# Mutating a nanobody against a Vibrio helix-turn-helix protein

The target is a helix-turn-helix domain-containing protein from Vibrio: MTQKSKIELRRELGLRIKKARVKSELTLSELALMVGINRITLGRIEDGASQVGAFTLLSIANVTNRPFLWLMFGSDIPEEHKIIEGFDSVEGD

The starting nanobody, numbered sequentially along its chain: EVQLVESGGGLVQAGGSLRLSCVASGITSPPRVLAWYRQPPGNERDWVATIWKSITNYADSVKGRFTVSRDNAKNTLYLQMNSLEPEDTATYYCWDVRRDIWGQGTLVTVSS

This is the structural model for those sequences.
């Protein structure tokens, strides 16, 4: 297991959020409105410049139709969680 | 050219209900994110509700009372407003977020 800094983990989370948004074909303004935050805040979250709150992340998962655990961990999901329905379908990204 | 036209506003007593419609014309592709805003007299526009596909979100002040929906076959956005209160008095606008197009608004007046 590679030790990553807090900044690196936050940046990787932001990139997964951006990937989910772009795959859904939503602009920053559109996703921000759907999840109830301003566009500038969402931009900072995607760039890893701000942390995302748990409820905001749940809203992003719901809107972009991505598993919450995939947003949190990406491909580093523990083996016991990879059998959750839907996770294998997103690993091809 | 794409245009949005709201209708269904009017005078209603507190506790009553109204259904607003927003009809899009000139559309060549499905609508994307659509929203309802309202502007109370003498105030700024406030967000009310947003819809994308089947996913909706609402301002806290209207949750449980208002329902946004749409009929893509009719290119129509709806706002069902129940349990209306005098503070719901406003001009209601629909907004196509991607195209940045607003309707001209429909006035809702809720009397006590």
């Amino acid at each position: 297991m590679t030790q990553k800094s807090k900044i690196e983990l936050r940046r990787e989370l932001g990139l997964r959020i951006k990937k989910a948004r772009v795959k859904s074909e939503l602009t920053l303004s559109e996703l921000a409105l759907m999840v109830g935050i301003n566009r500038i805040t969402l931009g900072r979250i995607e760039d890893g410049a701000s942390q995302v709150g748990a409820f905001t992340l749940l809203s992003i998962a719901n809107v972009t139709n991505r598993p919450f655990l995939w947003l949190m961990f990406g491909s580093d999901i523990p083996e016991e969680h990879k059998i959750i329905e839907g996770f294998d379908s997103v690993e091809g990204d | 050219e794409v245009q949005l036209v709201e209708s269904g506003g009017g005078l209603v007593q507190a506790g009553g209900s109204l259904r607003l419609s927003c009809v899009a014309s000139g559309i060549t592709s499905p609508p994307r994110v659509l929203a309802w805003y309202r502007q109370p007299p003498g105030n700024e526009r406030d967000w009310v509700a947003t819809i994308w596909k089947s996913i909706t979100n609402y301002a806290d002040s209207v949750k449980g009372r208002f329902t946004v929906s749409r009929d893509n076959a009719k290119n129509t956005l709806y706002l069902q407003m129940n349990s209306l209160e005098p503070e719901d008095t406003a001009t209601y606008y629909c907004w196509d977020v991607r195209r940045d197009i607003w309707g001209q608004g429909t006035l809702v007046t809720v009397s006590s």

All structures and binding effects here are computed, not measured, and may be mistaken.

## Proline in place of Thr50

How would binding shift if the nanobody took on proline in place of Thr50, in CDR2?

Prediction: It would probably strengthen. Both residues rest against Leu33 and Met34 on a target helix. Proline lacks threonine's hydroxyl and restrains the backbone, and either feature may suit this greasy patch. This variant becomes the parent, the best design so far.

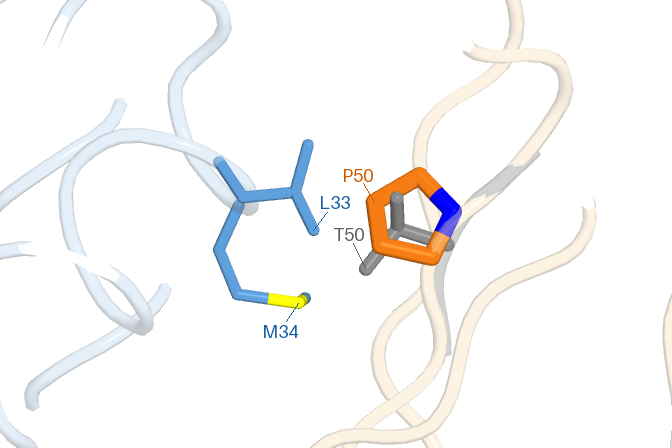
Proline in place of Thr50 beside target Leu33 and Met34, with the old side chain gray, the new one orange and target residues blue. Throughout, dashed lines are the polar contacts of just the one model drawn; some don't hold up in repeat predictions, and the text doesn't count them.

## Lysine in place of Arg32

What happens if we go with lysine in place of Arg32, in CDR1?

Prediction: Binding is roughly unchanged. Arginine's hydrogen bond to the backbone of target Glu25 gives way to a salt bridge with that residue, while binder Val97 loses touch with target Ser29. The changes may offset each other, and the parent stays.

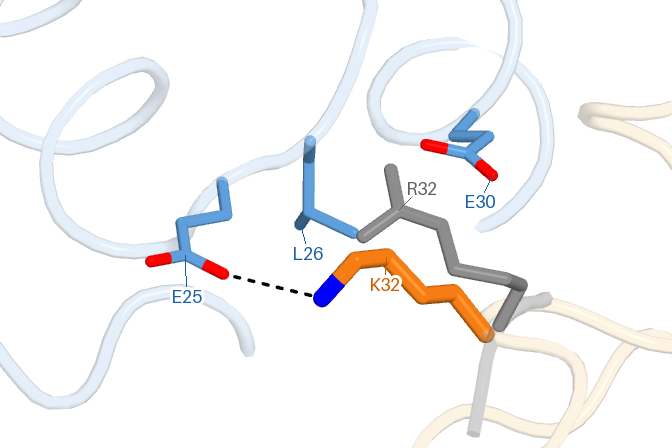
Lysine in place of Arg32, with target Glu25, Leu26 and Glu30.

## Leucine in place of Ile51

Does leucine in place of Ile51, in CDR2, favour or disfavour binding?

Prediction: It does neither. Both isomers only graze target Met34, so their shape probably matters little here. Ile51 remains.

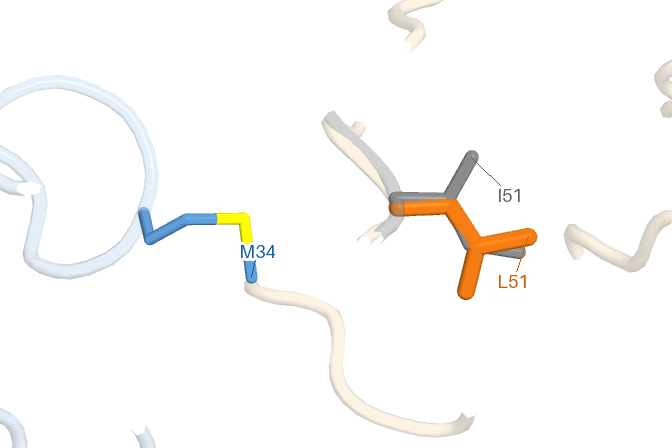
Leucine in place of Ile51, with target Met34.

## Threonine in place of Pro50, alanine in place of Val97

How would binding shift with threonine in place of Pro50 and alanine in place of Val97, in CDR3?

Prediction: It would likely weaken greatly, and no reliable binding pose emerges. In the parent, Pro50 meets target Leu33 and Met34, and Val97 meets Ser29 and Glu30. The starting design docks with Thr50, so suspicion falls on alanine, which may be too small to reach the helix. Both mutations are dropped.

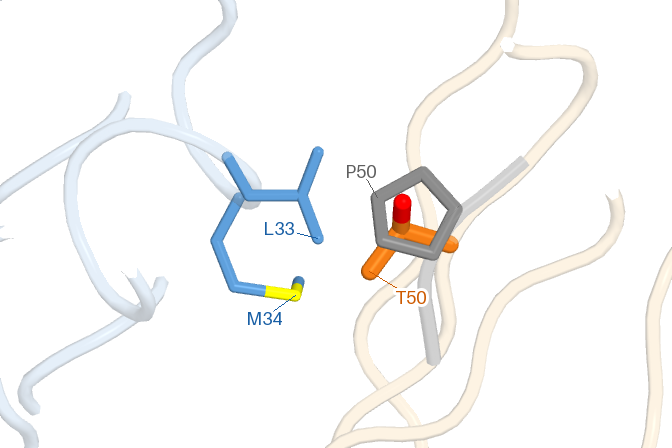
Threonine in place of Pro50, with target Leu33 and Met34.

## Tyrosine in place of Arg98

What happens with tyrosine in place of Arg98, in CDR3?

Prediction: Binding improves. Arginine hydrogen-bonds to the target's Glu25 backbone, forms a salt bridge with Glu30 and leans on Thr27; tyrosine keeps only the Thr27 contact. However, the binder's Val33 backbone gains a hydrogen bond to Glu30, and its Trp47 reaches target Gly36. Binder Arg32 now pairs with Glu30, so the interface may settle better with just one arginine here. This is the new parent.

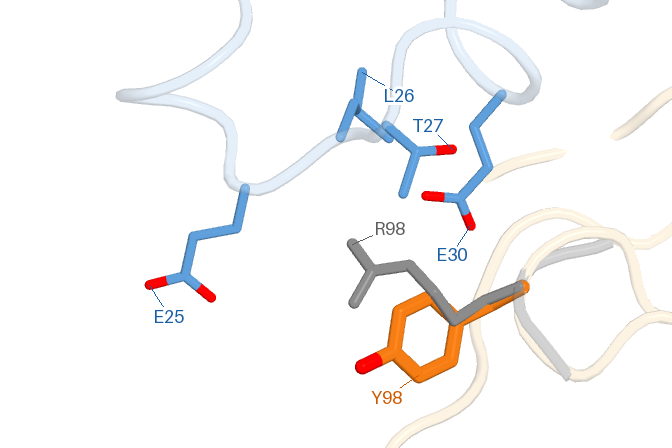
Tyrosine in place of Arg98, with target Glu25, Leu26, Thr27 and Glu30.

## Phenylalanine in place of Trp52

Does phenylalanine in place of Trp52, in CDR2, favour or disfavour binding?

Prediction: It disfavours binding. The smaller ring keeps tryptophan's contacts with target Leu26, Met34 and Val63 and adds Ser24, but binder Trp47 parts from target Gly36. That may reflect a less favourable seating in this parent, which keeps Trp52.

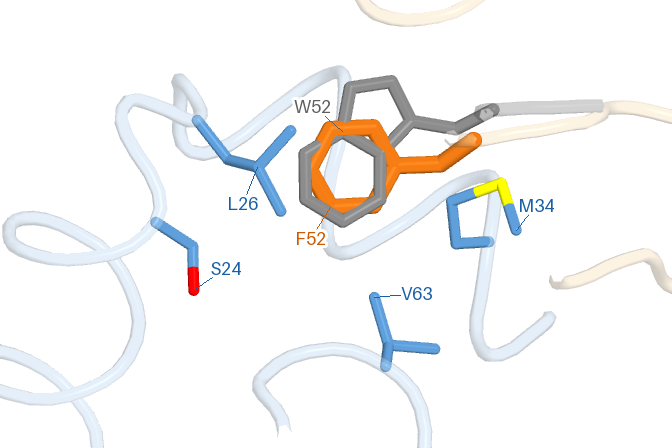
Phenylalanine in place of Trp52, with target Ser24, Leu26, Met34 and Val63.

## Lysine in place of Arg32, alongside Tyr98

How would binding shift if the Tyr98 parent took on lysine in place of Arg32?

Prediction: It would likely weaken. Both residues bond to the target's Glu25 backbone and form a salt bridge with Glu30, so the contacts do not explain the loss. Perhaps arginine's broad guanidinium group serves both partners better, which could matter more once Arg98 is gone. Arg32 stays.

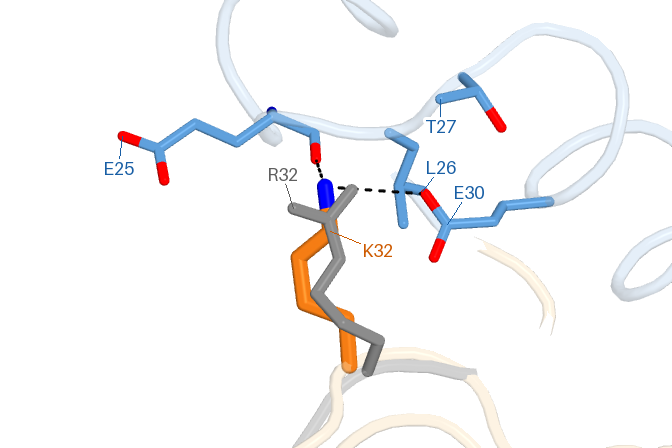
Lysine in place of Arg32, with target Glu25, Leu26, Thr27 and Glu30.

## Phenylalanine in place of Ile55

What happens if we choose phenylalanine in place of Ile55, in CDR2?

Prediction: Binding gets weaker. Isoleucine lies against target Met34 and Val63, whereas the ring leaves Met34 for Asn62 and Val63. Binder Trp47 also loses target Gly36. The ring may be too bulky to tuck in beside the methionine, and the parent is retained.

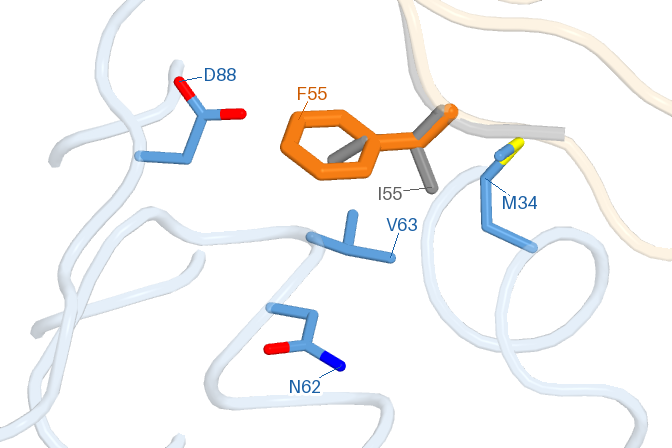
Phenylalanine in place of Ile55, with the old binder overlaid on the new pose, near target Met34, Asn62 and Val63.

## Lysine in place of Arg32, phenylalanine in place of Trp52

Do lysine in place of Arg32 and phenylalanine in place of Trp52 together favour or disfavour binding?

Prediction: They disfavour it, as each does alone in this parent. The ring keeps tryptophan's partners, but lysine gives up the Glu25 backbone bond and the Glu30 salt bridge, pairing with the target's Glu25 side chain instead. Binder Tyr37 and Trp47 both lose target Leu33, and Trp47 loses Gly36, suggesting that the framework lifts away. Neither mutation is adopted.

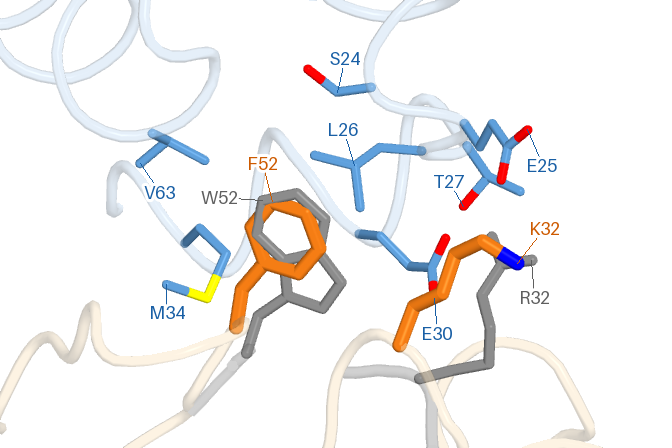
Lysine in place of Arg32 and phenylalanine in place of Trp52, with target residues including Glu25, Leu26, Glu30, Met34 and Val63.

## Isoleucine in place of Arg32

How would binding shift with isoleucine in place of Arg32?

Prediction: It would probably weaken sharply, with no dependable docking arrangement. A short hydrocarbon side chain can supply neither arginine's hydrogen bond to target Glu25 nor its salt bridge to Glu30, so this acidic patch seems to need a positive partner. Arg32 is kept.

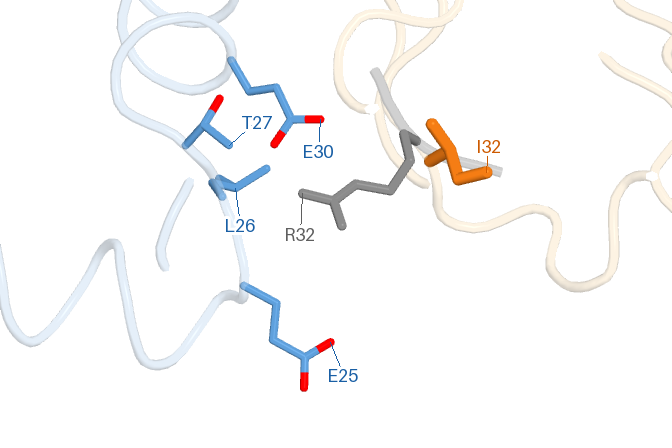
Isoleucine in place of Arg32, with target Glu25, Leu26, Thr27 and Glu30.

## Phenylalanine in place of Trp52, tyrosine in place of Trp95

What happens with phenylalanine in place of Trp52 plus tyrosine in place of Trp95, in CDR3?

Prediction: Binding improves. Phe52 keeps target Leu26, Met34 and Val63, while Tyr95 gives up tryptophan's contact with Leu33 and finds no lasting replacement. Since Phe52 alone is unfavourable in the same parent, Tyr95 appears to make the difference, at least in its company, though the contacts do not show why. Both mutations pass into the new parent.

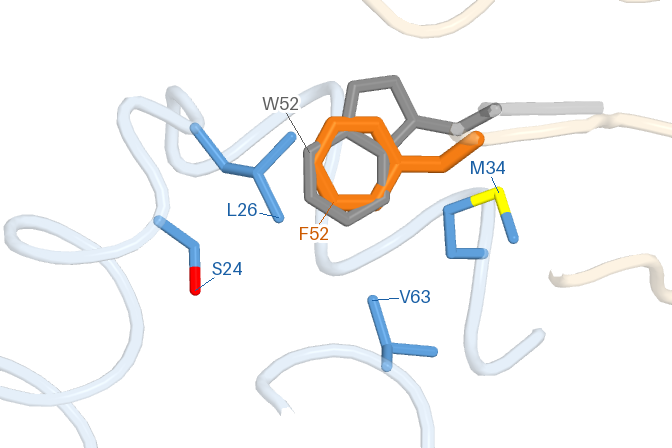
Phenylalanine in place of Trp52, with target Ser24, Leu26, Met34 and Val63.

## Isoleucine in place of Asn57

Does isoleucine in place of Asn57, in CDR2, favour or disfavour binding?

Prediction: It strongly disfavours binding. Asparagine hydrogen-bonds to the backbone of target Met34, whereas isoleucine merely rests against that residue. Covering a polar backbone group without offering it a partner is probably costly. Asn57 stays.

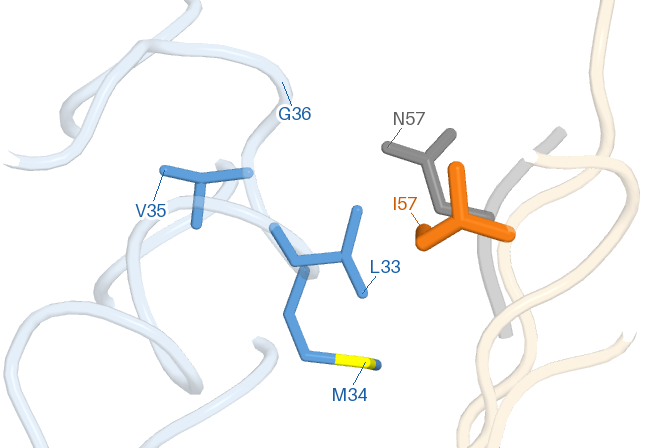
Isoleucine in place of Asn57, with target Leu33, Met34, Val35 and Gly36.

## Tyrosine in place of Val33, isoleucine in place of Tyr98

How would binding shift with tyrosine in place of Val33, in CDR1, and isoleucine in place of Tyr98?

Prediction: It would likely fall steeply, and the model cannot place the binder with confidence. Val33 sits against target Glu30 and Met34, its backbone bonded to Glu30, and Tyr98 covers Thr27. A ring at position 33 may crowd the helix, but the two effects cannot be separated. The parent stands.

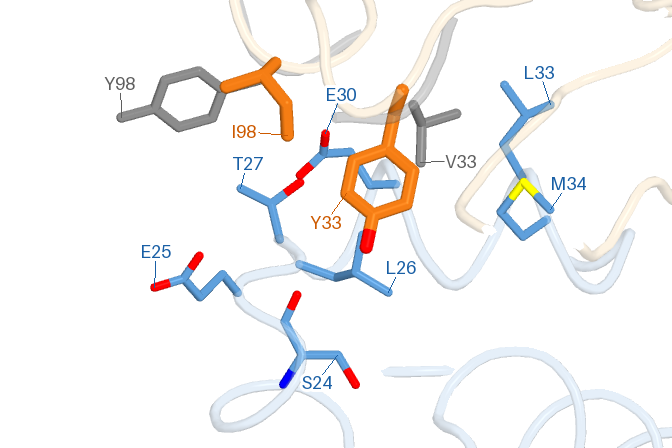
Tyrosine in place of Val33 and isoleucine in place of Tyr98, overlaid on the parent's pose, near target Thr27, Glu30 and Met34.

## Tyrosine in place of Phe52

What happens if we go with tyrosine in place of Phe52?

Prediction: Binding stays about the same. The ring still meets target Leu26, Met34 and Val63, and its hydroxyl adds a hydrogen bond to the Ser24 backbone. That bond may only repay the cost of taking the hydroxyl out of water. Phe52 remains.

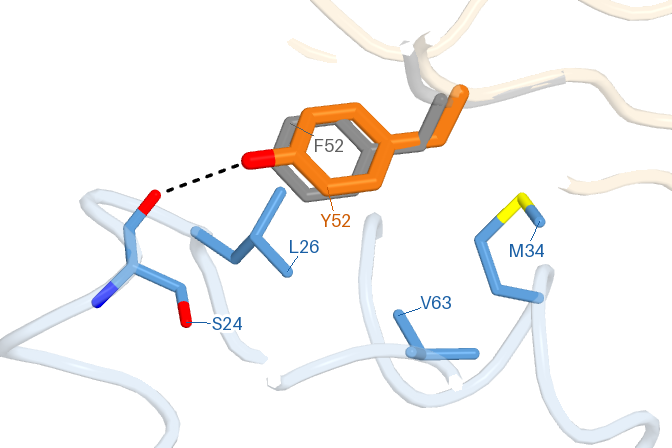
Tyrosine in place of Phe52, with target Ser24, Leu26, Met34 and Val63.

## Phenylalanine in place of Val33, lysine in place of Asn57

Do phenylalanine in place of Val33 and lysine in place of Asn57 favour or disfavour binding?

Prediction: They disfavour it heavily, leaving no trustworthy pose. The ring may not fit where valine meets target Glu30 and Met34, and lysine may be too long to reproduce asparagine's bond to the Met34 backbone. Either could be responsible, and neither is kept.

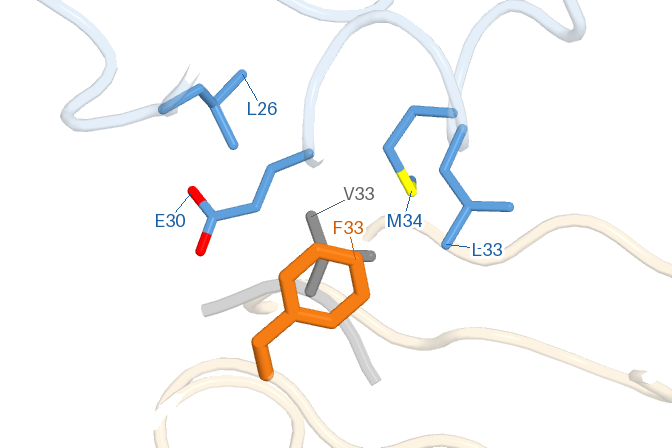
Phenylalanine in place of Val33, with target Leu26, Glu30, Leu33 and Met34.

## Isoleucine in place of Val33, proline in place of Tyr98

How would binding shift with isoleucine in place of Val33 and proline in place of Tyr98?

Prediction: It would likely weaken. Isoleucine keeps target Glu30 and Met34 and adds Leu26, but the backbone bond to Glu30 disappears. Proline abandons Thr27 and only brushes Glu30. Binder Tyr37 and Val97 also lose target Leu33 and Ser29, respectively. Either mutation could be unseating the binder, so the parent is unchanged.

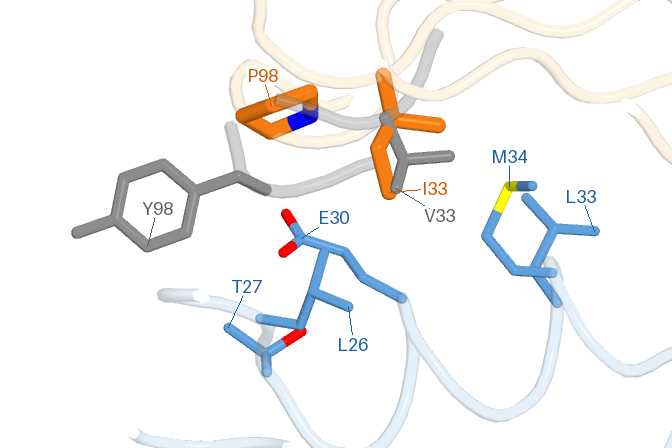
Isoleucine in place of Val33 and proline in place of Tyr98, with target Leu26, Thr27, Glu30, Leu33 and Met34.

## What this target wants from a binder

The best design overall carries Pro50, Phe52, Tyr95 and Tyr98. Its modelled interface is confident, and it is predicted to bind far better than the starting nanobody.

Its sequence: EVQLVESGGGLVQAGGSLRLSCVASGITSPPRVLAWYRQPPGNERDWVAPIFKSITNYADSVKGRFTVSRDNAKNTLYLQMNSLEPEDTATYYCYDVYRDIWGQGTLVTVSS

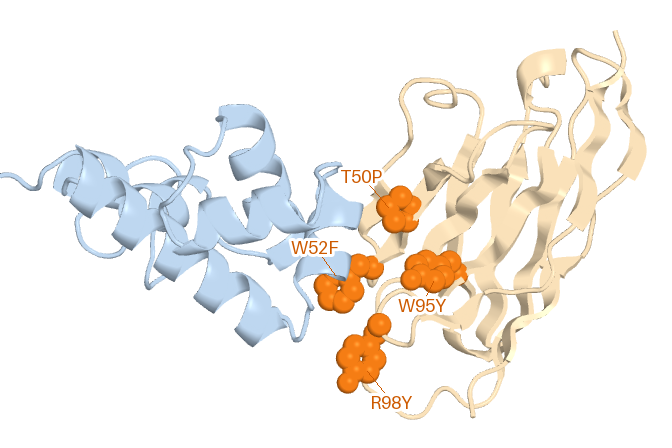
The final complex, with the target pale blue, the binder pale orange and side chains that differ from the start as orange spheres.

The predictions favour nonpolar cover for target Leu26, Leu33, Met34 and Val63. The binder supplies it with Pro50, Ile55, framework Tyr37 and Trp47, and phenylalanine or tyrosine at position 52, accompanied by Tyr95. Its compact Val33 and Val97 fit against the helix around target Glu30, and Tyr98 covers Thr27.

They also favour specific polar anchors: binder Arg32 for the target's Glu25 backbone and Glu30 side chain, the Val33 backbone for Glu30, and Asn57 for the Met34 backbone.

They argue against hydrocarbon side chains at binder positions 32 and 57 and a bulky ring at 55. Rings at 33, alanine at 97, and isoleucine or proline at 98 also look risky, although each appears only alongside another mutation.